# Shaping a nanobody against an Elizabethkingia DUF4296 protein

Our target is a DUF4296 domain-containing protein from Elizabethkingia.

Target sequence: MKTILFLTSLILITLSCNQKRNESGENTAFIKTNIKKDSAITLLNTVDSIMKKAIKKEISPKEVNKQIEPLMKKYEKYLSELSTQDSIEIQKYRIDQINKMIDLQLEQQK

Starting nanobody, numbered sequentially rather than by an antibody scheme: QVQLVESGGGLVQAGGSLRLSCTASGRTISDYTMAWFRQAPGKERDRVSAITGGDGLTWYHDSVKGRFTISRDNAKNTVYLQMNSLKPEDTAVYYCAAFLGFSGGVVTTYIYWGQGTQVTVSS

Backbone model:
């Protein structure tokens, strides 16, 4: 009971902040930019998951290409539509994922 | 199948510069994530720098940031490491490596390593 109320209260605080921004309505460009930023991160996380399966040899390299190519095209489109500062932030996120993938690949080869 | 050949290592005084080259044969490396590693005697092999395939994002270890520059020339199938303001602590065998790439090209799960090139920085 208390745990459920705690989670509900946290959700309501988050929704209240989002509702204020949505209710202003005049900043549609700000909301649209945030959706593209979140979508870019989601695409990178999906690509990262597929690449980890490839490193673990759970899917073939040819199948990996089929899955990743359209995701990376969407990512590149969203990235091109972000501000310079948001693009830099997202690219730092991507290079950090790639460094972790390199570490995983090194461990699998051992 | 990719073969990597490093060159440009040698002996240099502290404060000097060297440019390492890593030329690939067998396949085009434009879609690969390429990295430079180094290993000093008695130490683990450390990642120095990396450059992604396709979009060319770069990463540098904090110890070399601002002094080293990684670059790629796809027409020459070559990756470079420009090393400036060299310190005795940079003394190591430097290795080029090709890692999993993901762009419109071929994906591979193998890691390809060069033979290594010695860099020695005297005080």
């Amino acid at each position: 009971m208390k745990t459920i109320l705690f989670l509900t209260s946290l959700i309501l605080i988050t929704l209240s902040c989002n509702q204020k921004r949505n209710e202003s309505g005049e900043n549609t460009a700000f909301i649209k930019t945030n959706i593209k930023k979140d979508s870019a991160i989601t695409l990178l996380n999906t690509v990262d998951s597929i690449m980890k399966k490839a490193i673990k040899k759970e899917i073939s390299p040819k199948e990996v290409n089929k899955q990743i190519e359209p995701l990376m095209k969407k990512y590149e489109k969203y990235l091109s539509e972000l501000s310079t500062q948001d693009s830099i932030e997202i690219q730092k996120y991507r290079i950090d994922q790639i460094n972790k993938m390199i570490d995983l690949q090194l461990e699998q080869q051992k | 199948q990719v073969q990597l050949v490093e060159s440009g290592g040698g002996l240099v005084q502290a404060g000097g510069s060297l440019r390492l080259s890593c030329t690939a044969s067998g396949r085009t490396i434009s879609d690969y994530t390429m990295a430079w590693f180094r290993q000093a005697p008695g130490k683990e092999r450390d990642r120095v720098s990396a450059i992604t395939g396709g979009d060319g994002l770069t990463w540098y270890h904090d110890s070399v940031k601002g002094r080293f520059t990684i670059s790629r020339d796809n027409a020459k199938n070559t990756v470079y490491l420009q090393m400036n303001s060299l310190k005795p602590e940079d003394t190591a065998v430097y290795y080029c490596a090709a890692f999993l790439g993901f762009s419109g090209g071929v994906v591979t799960t193998y890691i390809y390593w060069g033979q290594g090139t010695q860099v020695t920085v005297s005080s």

Every structure and outcome here is a computed prediction, and no affinity has been measured.

## 1. L57R and I111F

Under L57R and I111F, predicted binding is far worse than for the starting design. Our Leu57, in CDR2, rests against the target's Gln91 and Arg94, while our Ile111, in CDR3, meets its Gln105, Leu106 and Gln109. The variant has no reliable pose. Placing arginine beside arginine could cause repulsion, and phenylalanine could be too bulky, but we cannot separate the two.

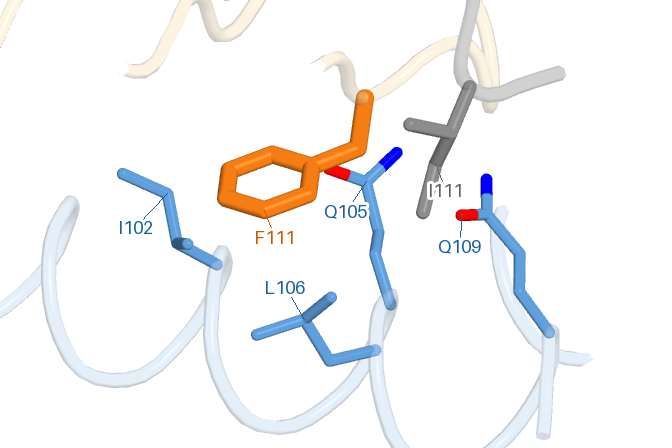
I111F near target Ile102, Gln105, Leu106 and Gln109, with the old side chain gray, the new one orange and the target's residues blue. These views use one predicted model apiece and draw its polar contacts as dashes; some don't hold up in repeat predictions, and the text doesn't count them.

## 2. S103D

If S103D is engineered into this binder, the target is expected to find it a tighter partner. Yet neither serine nor aspartate at this CDR3 position touches the target consistently. Elsewhere, our Thr109 picks up the target's Ile55, and our Phe102 loses its Val47. The loop may be settling differently, although the contacts do not really explain the gain. This variant becomes the current lead.

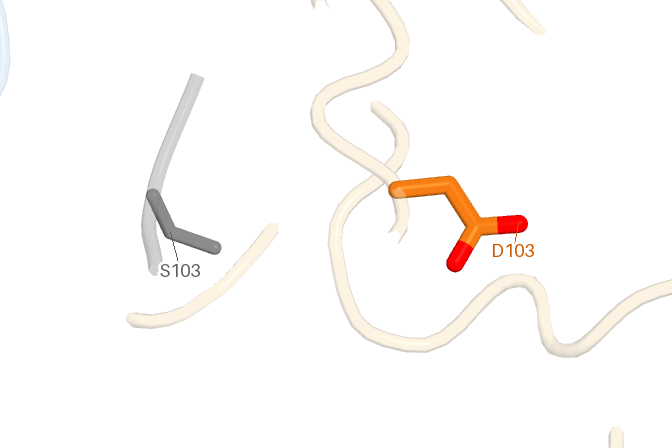
S103D, with the old binder laid onto the new pose and no target residue close enough to draw.

## 3. V106L and T109D

The V106L and T109D variant looks, in the model, like a far worse binder than the current lead. Our residue 106 goes from grazing the target's Pro61 to lying against its Lys62. Our Thr109 had contact with the target's Ile55 and a backbone hydrogen bond to its Gln105; aspartate gives up both and only brushes Pro61. A charge may be unwelcome beside that nonpolar isoleucine, though the leucine could share the blame.

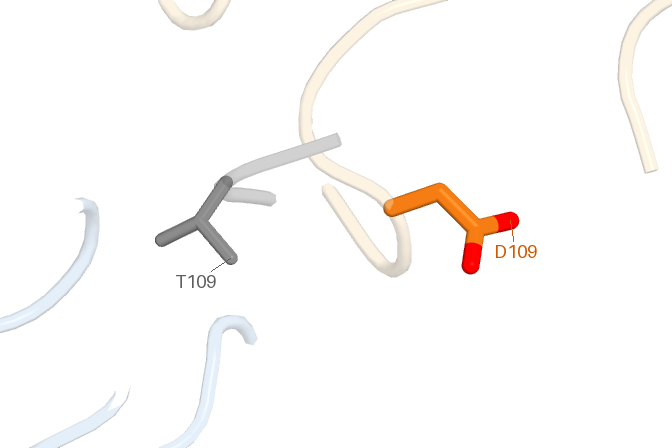
T109D, with the old binder laid onto the new pose and no target residue within drawing range.

## 4. G104D and I111V

Predicted engagement of the target by the G104D and I111V variant intensifies. Our position 104 has no lasting contact before or after, and the smaller Val111 still reaches the target's Gln105, Leu106 and Gln109. The differences lie elsewhere in CDR3: Phe102 gains the target's Val64 and Asn65, Val106 gains its Lys62, and Thr109 loses its backbone bond to Gln105. Perhaps replacing a flexible glycine reshapes the loop, but neither substitution is tested alone. Both join S103D in the current lead.

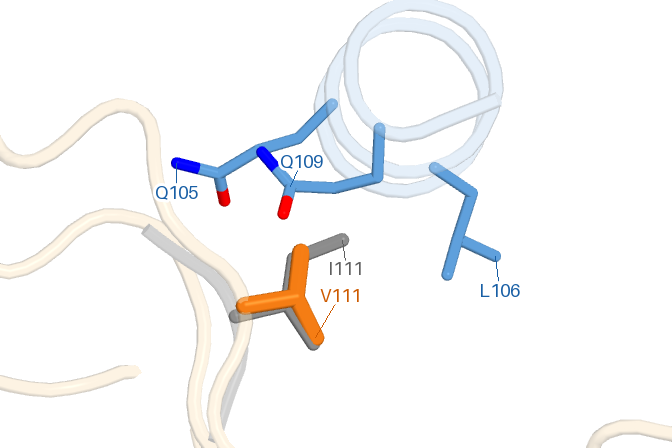
I111V beside target Gln105, Leu106 and Gln109.

## 5. F99E

Under F99E, computed binding is far worse. Our Phe99, near the start of CDR3, lies across the target's Ile102, Gln105 and Leu106, a largely nonpolar stretch of helix. With glutamate, the model finds no dependable arrangement of the complex. The likely reason is that we remove a broad hydrophobic surface and ask a charge to shed its water with little in return.

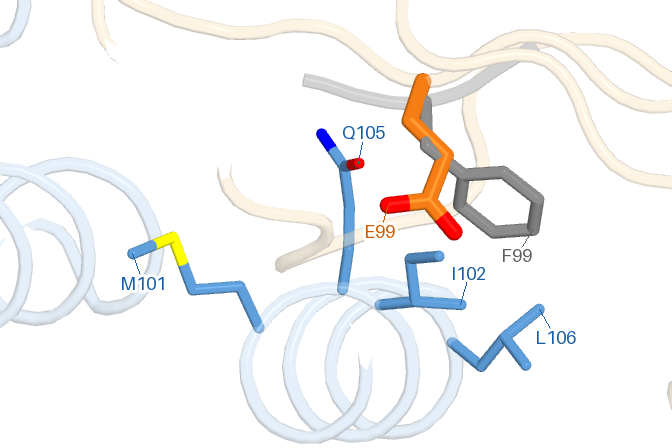
F99E laid onto the earlier design's pose, near target Met101, Ile102, Gln105 and Leu106.

## 6. L100P

With L100P engineered in, the target is predicted to find a much looser partner. In the current lead, our Leu100 nestles among the target's Met51, Ile98 and Met101, and its backbone hydrogen-bonds to Gln105. Proline merely touches Gln105, and our Phe102 trades the target's Val64 and Asn65 for Val47 and Ile68. Proline has a short reach, no amide hydrogen and a constrained backbone, so it plausibly disrupts both the packing and the loop's shape.

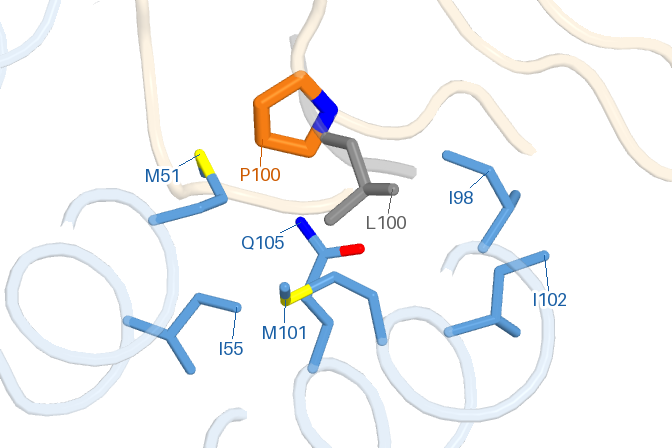
L100P among target Met51, Ile55, Ile98, Met101, Ile102 and Gln105.

## 7. W59S and F102V

The W59S and F102V variant is modelled as neither a better nor a worse binder. In CDR2, our Trp59 covers the target's Ile95 and Asn99; serine keeps Ile95 and hydrogen-bonds to Asn99. In CDR3, our Phe102 contacts the target's Met51, Val64 and Asn65, whereas valine just skims Asn65. Our Leu100 also loses Met51. The new bond may offset the lost packing, or these rings may matter less than their size suggests. We keep the current lead.

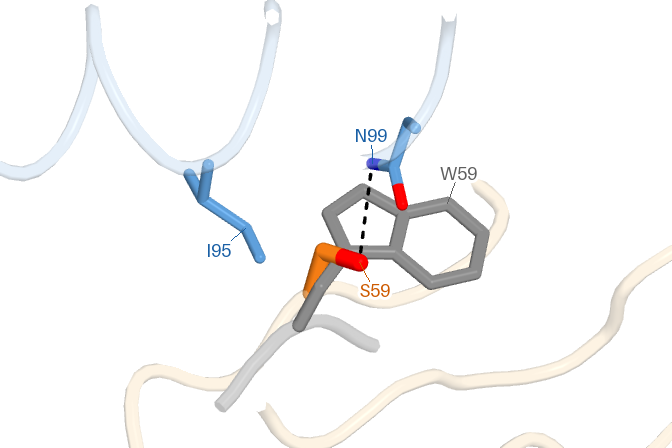
W59S next to target Ile95 and Asn99.

## 8. F99W and F102P

With F99W and F102P, predicted engagement wanes sharply. Our Phe99 had been on the target's Ile102, Gln105 and Leu106, and our Phe102 on its Met51, Val64 and Asn65. Now there is no trustworthy pose to inspect. Tryptophan may overfill the first site, proline may distort CDR3, or both may happen together.

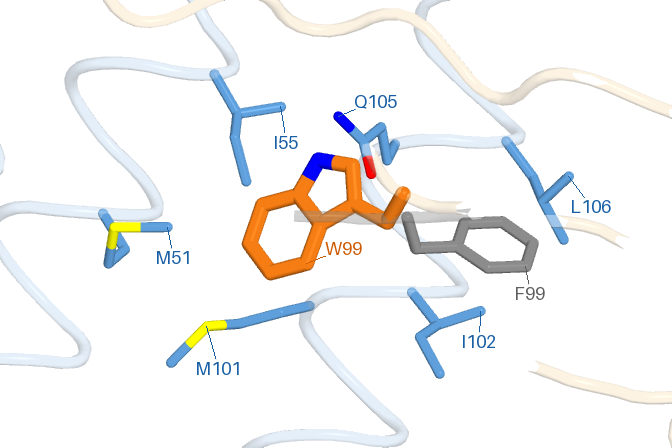
F99W laid onto the earlier design's pose, with target Met51, Ile55, Met101, Ile102, Gln105 and Leu106.

## 9. F99I and V106Y

Under F99I and V106Y, binding is expected to be worse. Our Ile99 holds on to the target's Ile102 but no longer reaches its Gln105 or Leu106. Our Tyr106 meets the same Pro61 and Lys62 that valine did. Meanwhile, our Leu100 exchanges the target's Met51 and Ile98 for Ile102 and Gln105, and our Phe102 loses Val64. The contacts suggest that a short, branched residue underfills position 99, although tyrosine may contribute to the loss.

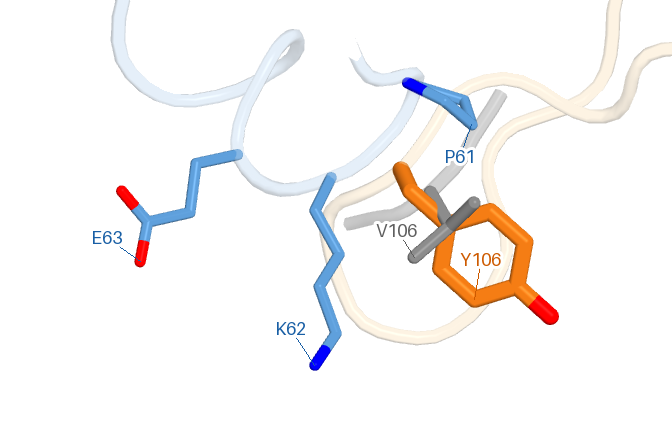
V106Y beside target Pro61, Lys62 and Glu63.

## 10. V106S

If we introduce V106S, the model gives the target a looser partner. Our Val106 leans on the target's Pro61 and Lys62, and serine maintains neither contact. Our Leu100 also loses Ile98 and Met101, and our Phe102 loses Val64, despite small additions from our Val107 and Thr109. A proline ring and the stem of a lysine offer nonpolar surface, which a small polar side chain probably covers poorly.

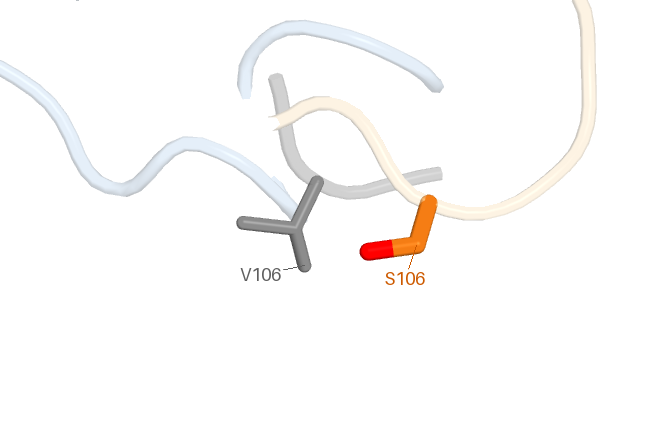
V106S, with the old binder laid onto the new pose and no target residue near enough to show.

## 11. T33Q and F99G

The T33Q and F99G variant looks like a much worse binder in the prediction. Our Thr33, in CDR1, touches the target's Ile102, as does our Phe99, which also covers Gln105 and Leu106. The variant yields no convincing pose. Glycine removes the whole ring and loosens the backbone, an obvious suspect, but the longer glutamine could also crowd the site.

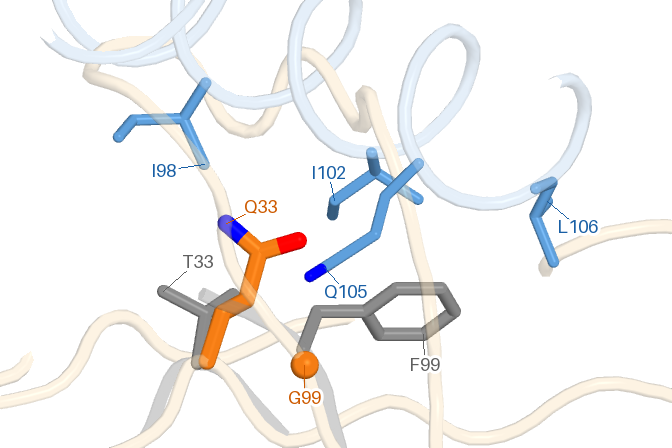
F99G and T33Q laid onto the earlier design's pose, near target Ile98, Ile102, Gln105 and Leu106.

## 12. L100F and G105Y

Computed engagement by the L100F and G105Y variant stays about the same. Our Phe100 retains the target's Met51 and packs against Ile55 and Gln105, giving up leucine's Ile98, Met101 and backbone bond. Our Gly105 had backbone hydrogen bonding with the target's Glu63 and Val64, while tyrosine only grazes Asn65. Our Thr109 regains its backbone bond to the target's Gln105. Position 100 seems able to hold another large hydrophobe, though opposing effects could be cancelling. Neither substitution is kept.

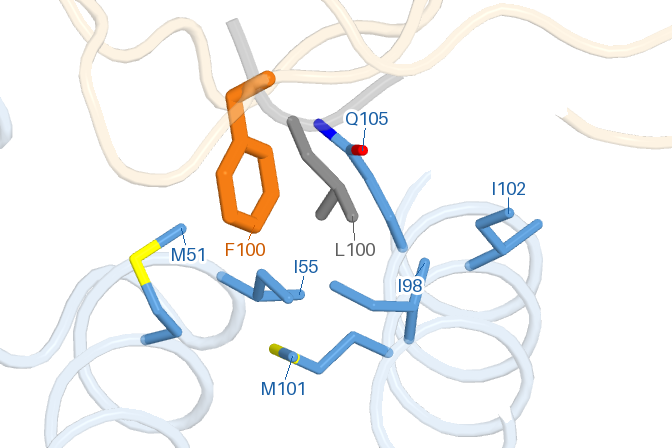
L100F surrounded by target Met51, Ile55, Ile98, Met101, Ile102 and Gln105.

## 13. F99Y

Under F99Y, predicted binding is far worse. We add only a hydroxyl, yet the pose shifts. Our Tyr99 keeps the target's Ile102 and Gln105 but swaps its Leu106 for Met101. Our Thr52 loses Ile98, our Leu100 loses its backbone bond to Gln105, and our Phe102 loses Met51. New contacts from our Thr109 do not make up for this. The site apparently has little room for a polar group at the ring's tip.

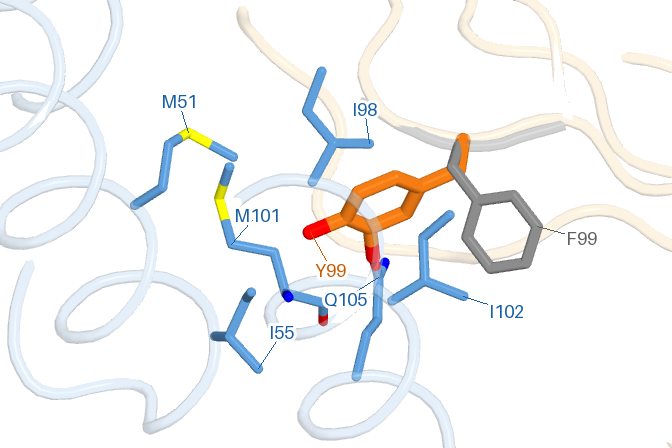
F99Y, with the old binder laid onto the new pose, near target Met51, Ile55, Ile98, Met101, Ile102 and Gln105.

## 14. V107F and T108I

If V107F and T108I are engineered in, the target should, by prediction, find a tighter partner. Our Phe107 preserves valine's contacts with the target's Met51, Ala54, Pro61 and Val64, along with the backbone bond to Pro61, and extends to Ile55. Our Ile108 keeps threonine's backbone bond to the target's Gln105. Elsewhere, our Phe102 reaches Ile68, our Arg47 hydrogen-bonds to Asn99, and our Thr109 backbone bonds to Gln105. The ring plausibly fills this hydrophobic patch better, but the credit belongs to the pair. Both enter the current lead.

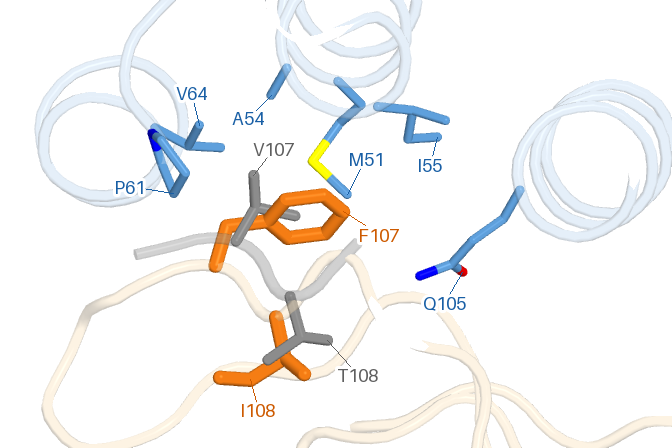
V107F and T108I with target Met51, Ala54, Ile55, Pro61, Val64 and Gln105.

## 15. I108D and V111I

The I108D and V111I variant is predicted to bind about as well as the current lead. Our Asp108 loses the backbone bond to the target's Gln105 and hardly touches it, while our Ile111 meets the same Gln105, Leu106 and Gln109 as valine. Our Phe107 loses its backbone bond to Pro61, and our Leu100 trades Met51 for the target's Ile102 and Gln105. These positions seem to allow some latitude, but we carry neither substitution forward.

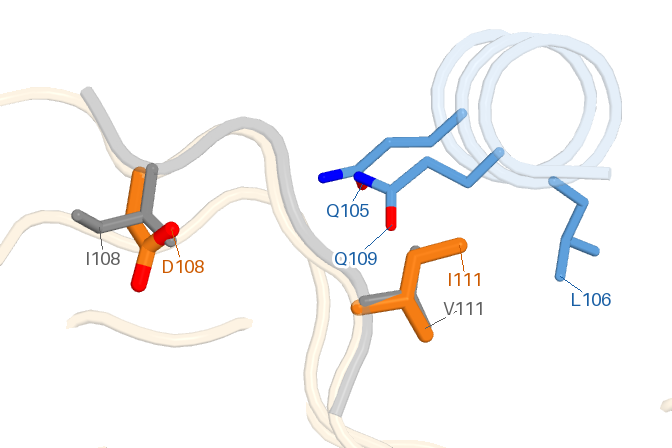
V111I and I108D near target Gln105, Leu106 and Gln109.

## 16. F99M and V106F

Modelled engagement by the F99M and V106F variant is essentially unchanged. Our Met99 loses the target's Gln105 but still spans its Ile102 and Leu106, and our Phe106 stays on Pro61 and Lys62. Our Leu100 exchanges Ile98 for Ile55, Ile102 and Gln105, while our Tyr110 loses a backbone bond to Gln105. Flexible, nonpolar methionine may stand in for the ring, though Phe106 could be compensating. The current lead stays.

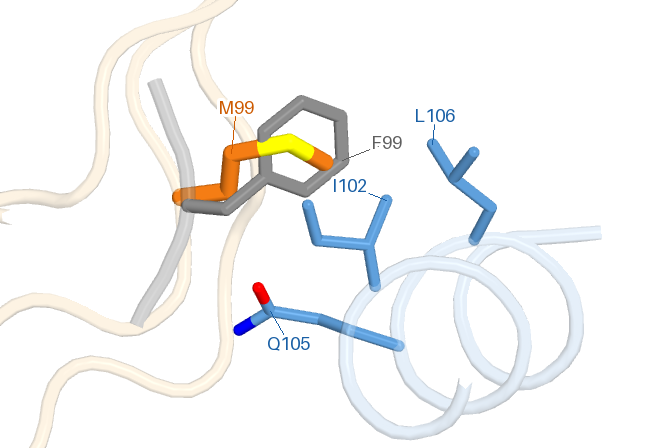
F99M against target Ile102, Gln105 and Leu106.

## What this target wants

Our best design is variant 14, carrying S103D, G104D, V107F, T108I and I111V. Its interface is modelled with confidence, and its predicted binding is far better than the start's.

Final sequence: QVQLVESGGGLVQAGGSLRLSCTASGRTISDYTMAWFRQAPGKERDRVSAITGGDGLTWYHDSVKGRFTISRDNAKNTVYLQMNSLKPEDTAVYYCAAFLGFDDGVFITYVYWGQGTQVTVSS

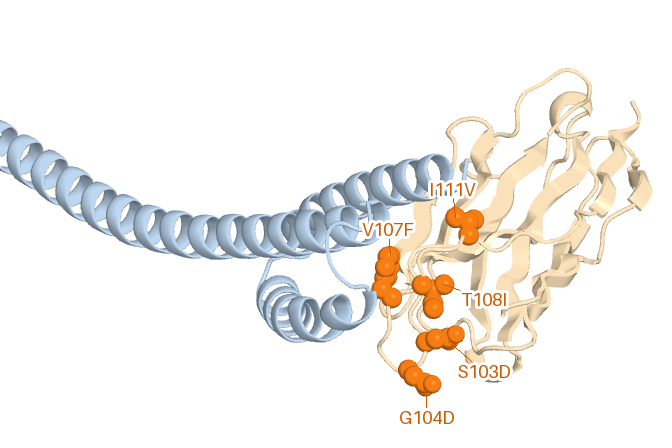
The whole final complex, with the target pale blue, the binder pale orange and side chains that differ from the start as orange spheres.

The predictions favor a CDR3 that lays nonpolar side chains on the target's helices. Binder position 99 prefers phenylalanine across the target's Ile102 and Leu106, with methionine tolerated alongside V106F. Position 100 suits a large hydrophobe near the target's Met51, position 106 a nonpolar residue on Pro61 and Lys62, and position 107 phenylalanine against Met51, Ala54, Ile55, Pro61 and Val64, a choice tested only with Ile108. Valine or isoleucine serves at 111. Aspartate is favored at 103, and at 104 together with Val111, without steady contact from either.

Around this core, the best model has CDR3 backbone hydrogen bonds to the target's Gln105, and salt bridges from our Arg47 and Asp55 to its Asp103 and Arg94, respectively. Our Phe37 and Trp113 pack against its Leu106. The salt bridges and these framework rings are never varied, so their importance is inferred.

The predictions argue against glutamate or tyrosine at binder position 99, proline at 100 and serine at 106. Tryptophan, glycine or isoleucine at 99, arginine at 57, proline at 102, aspartate at 109 and phenylalanine at 111 also call for caution, though each loses ground only as part of a pair.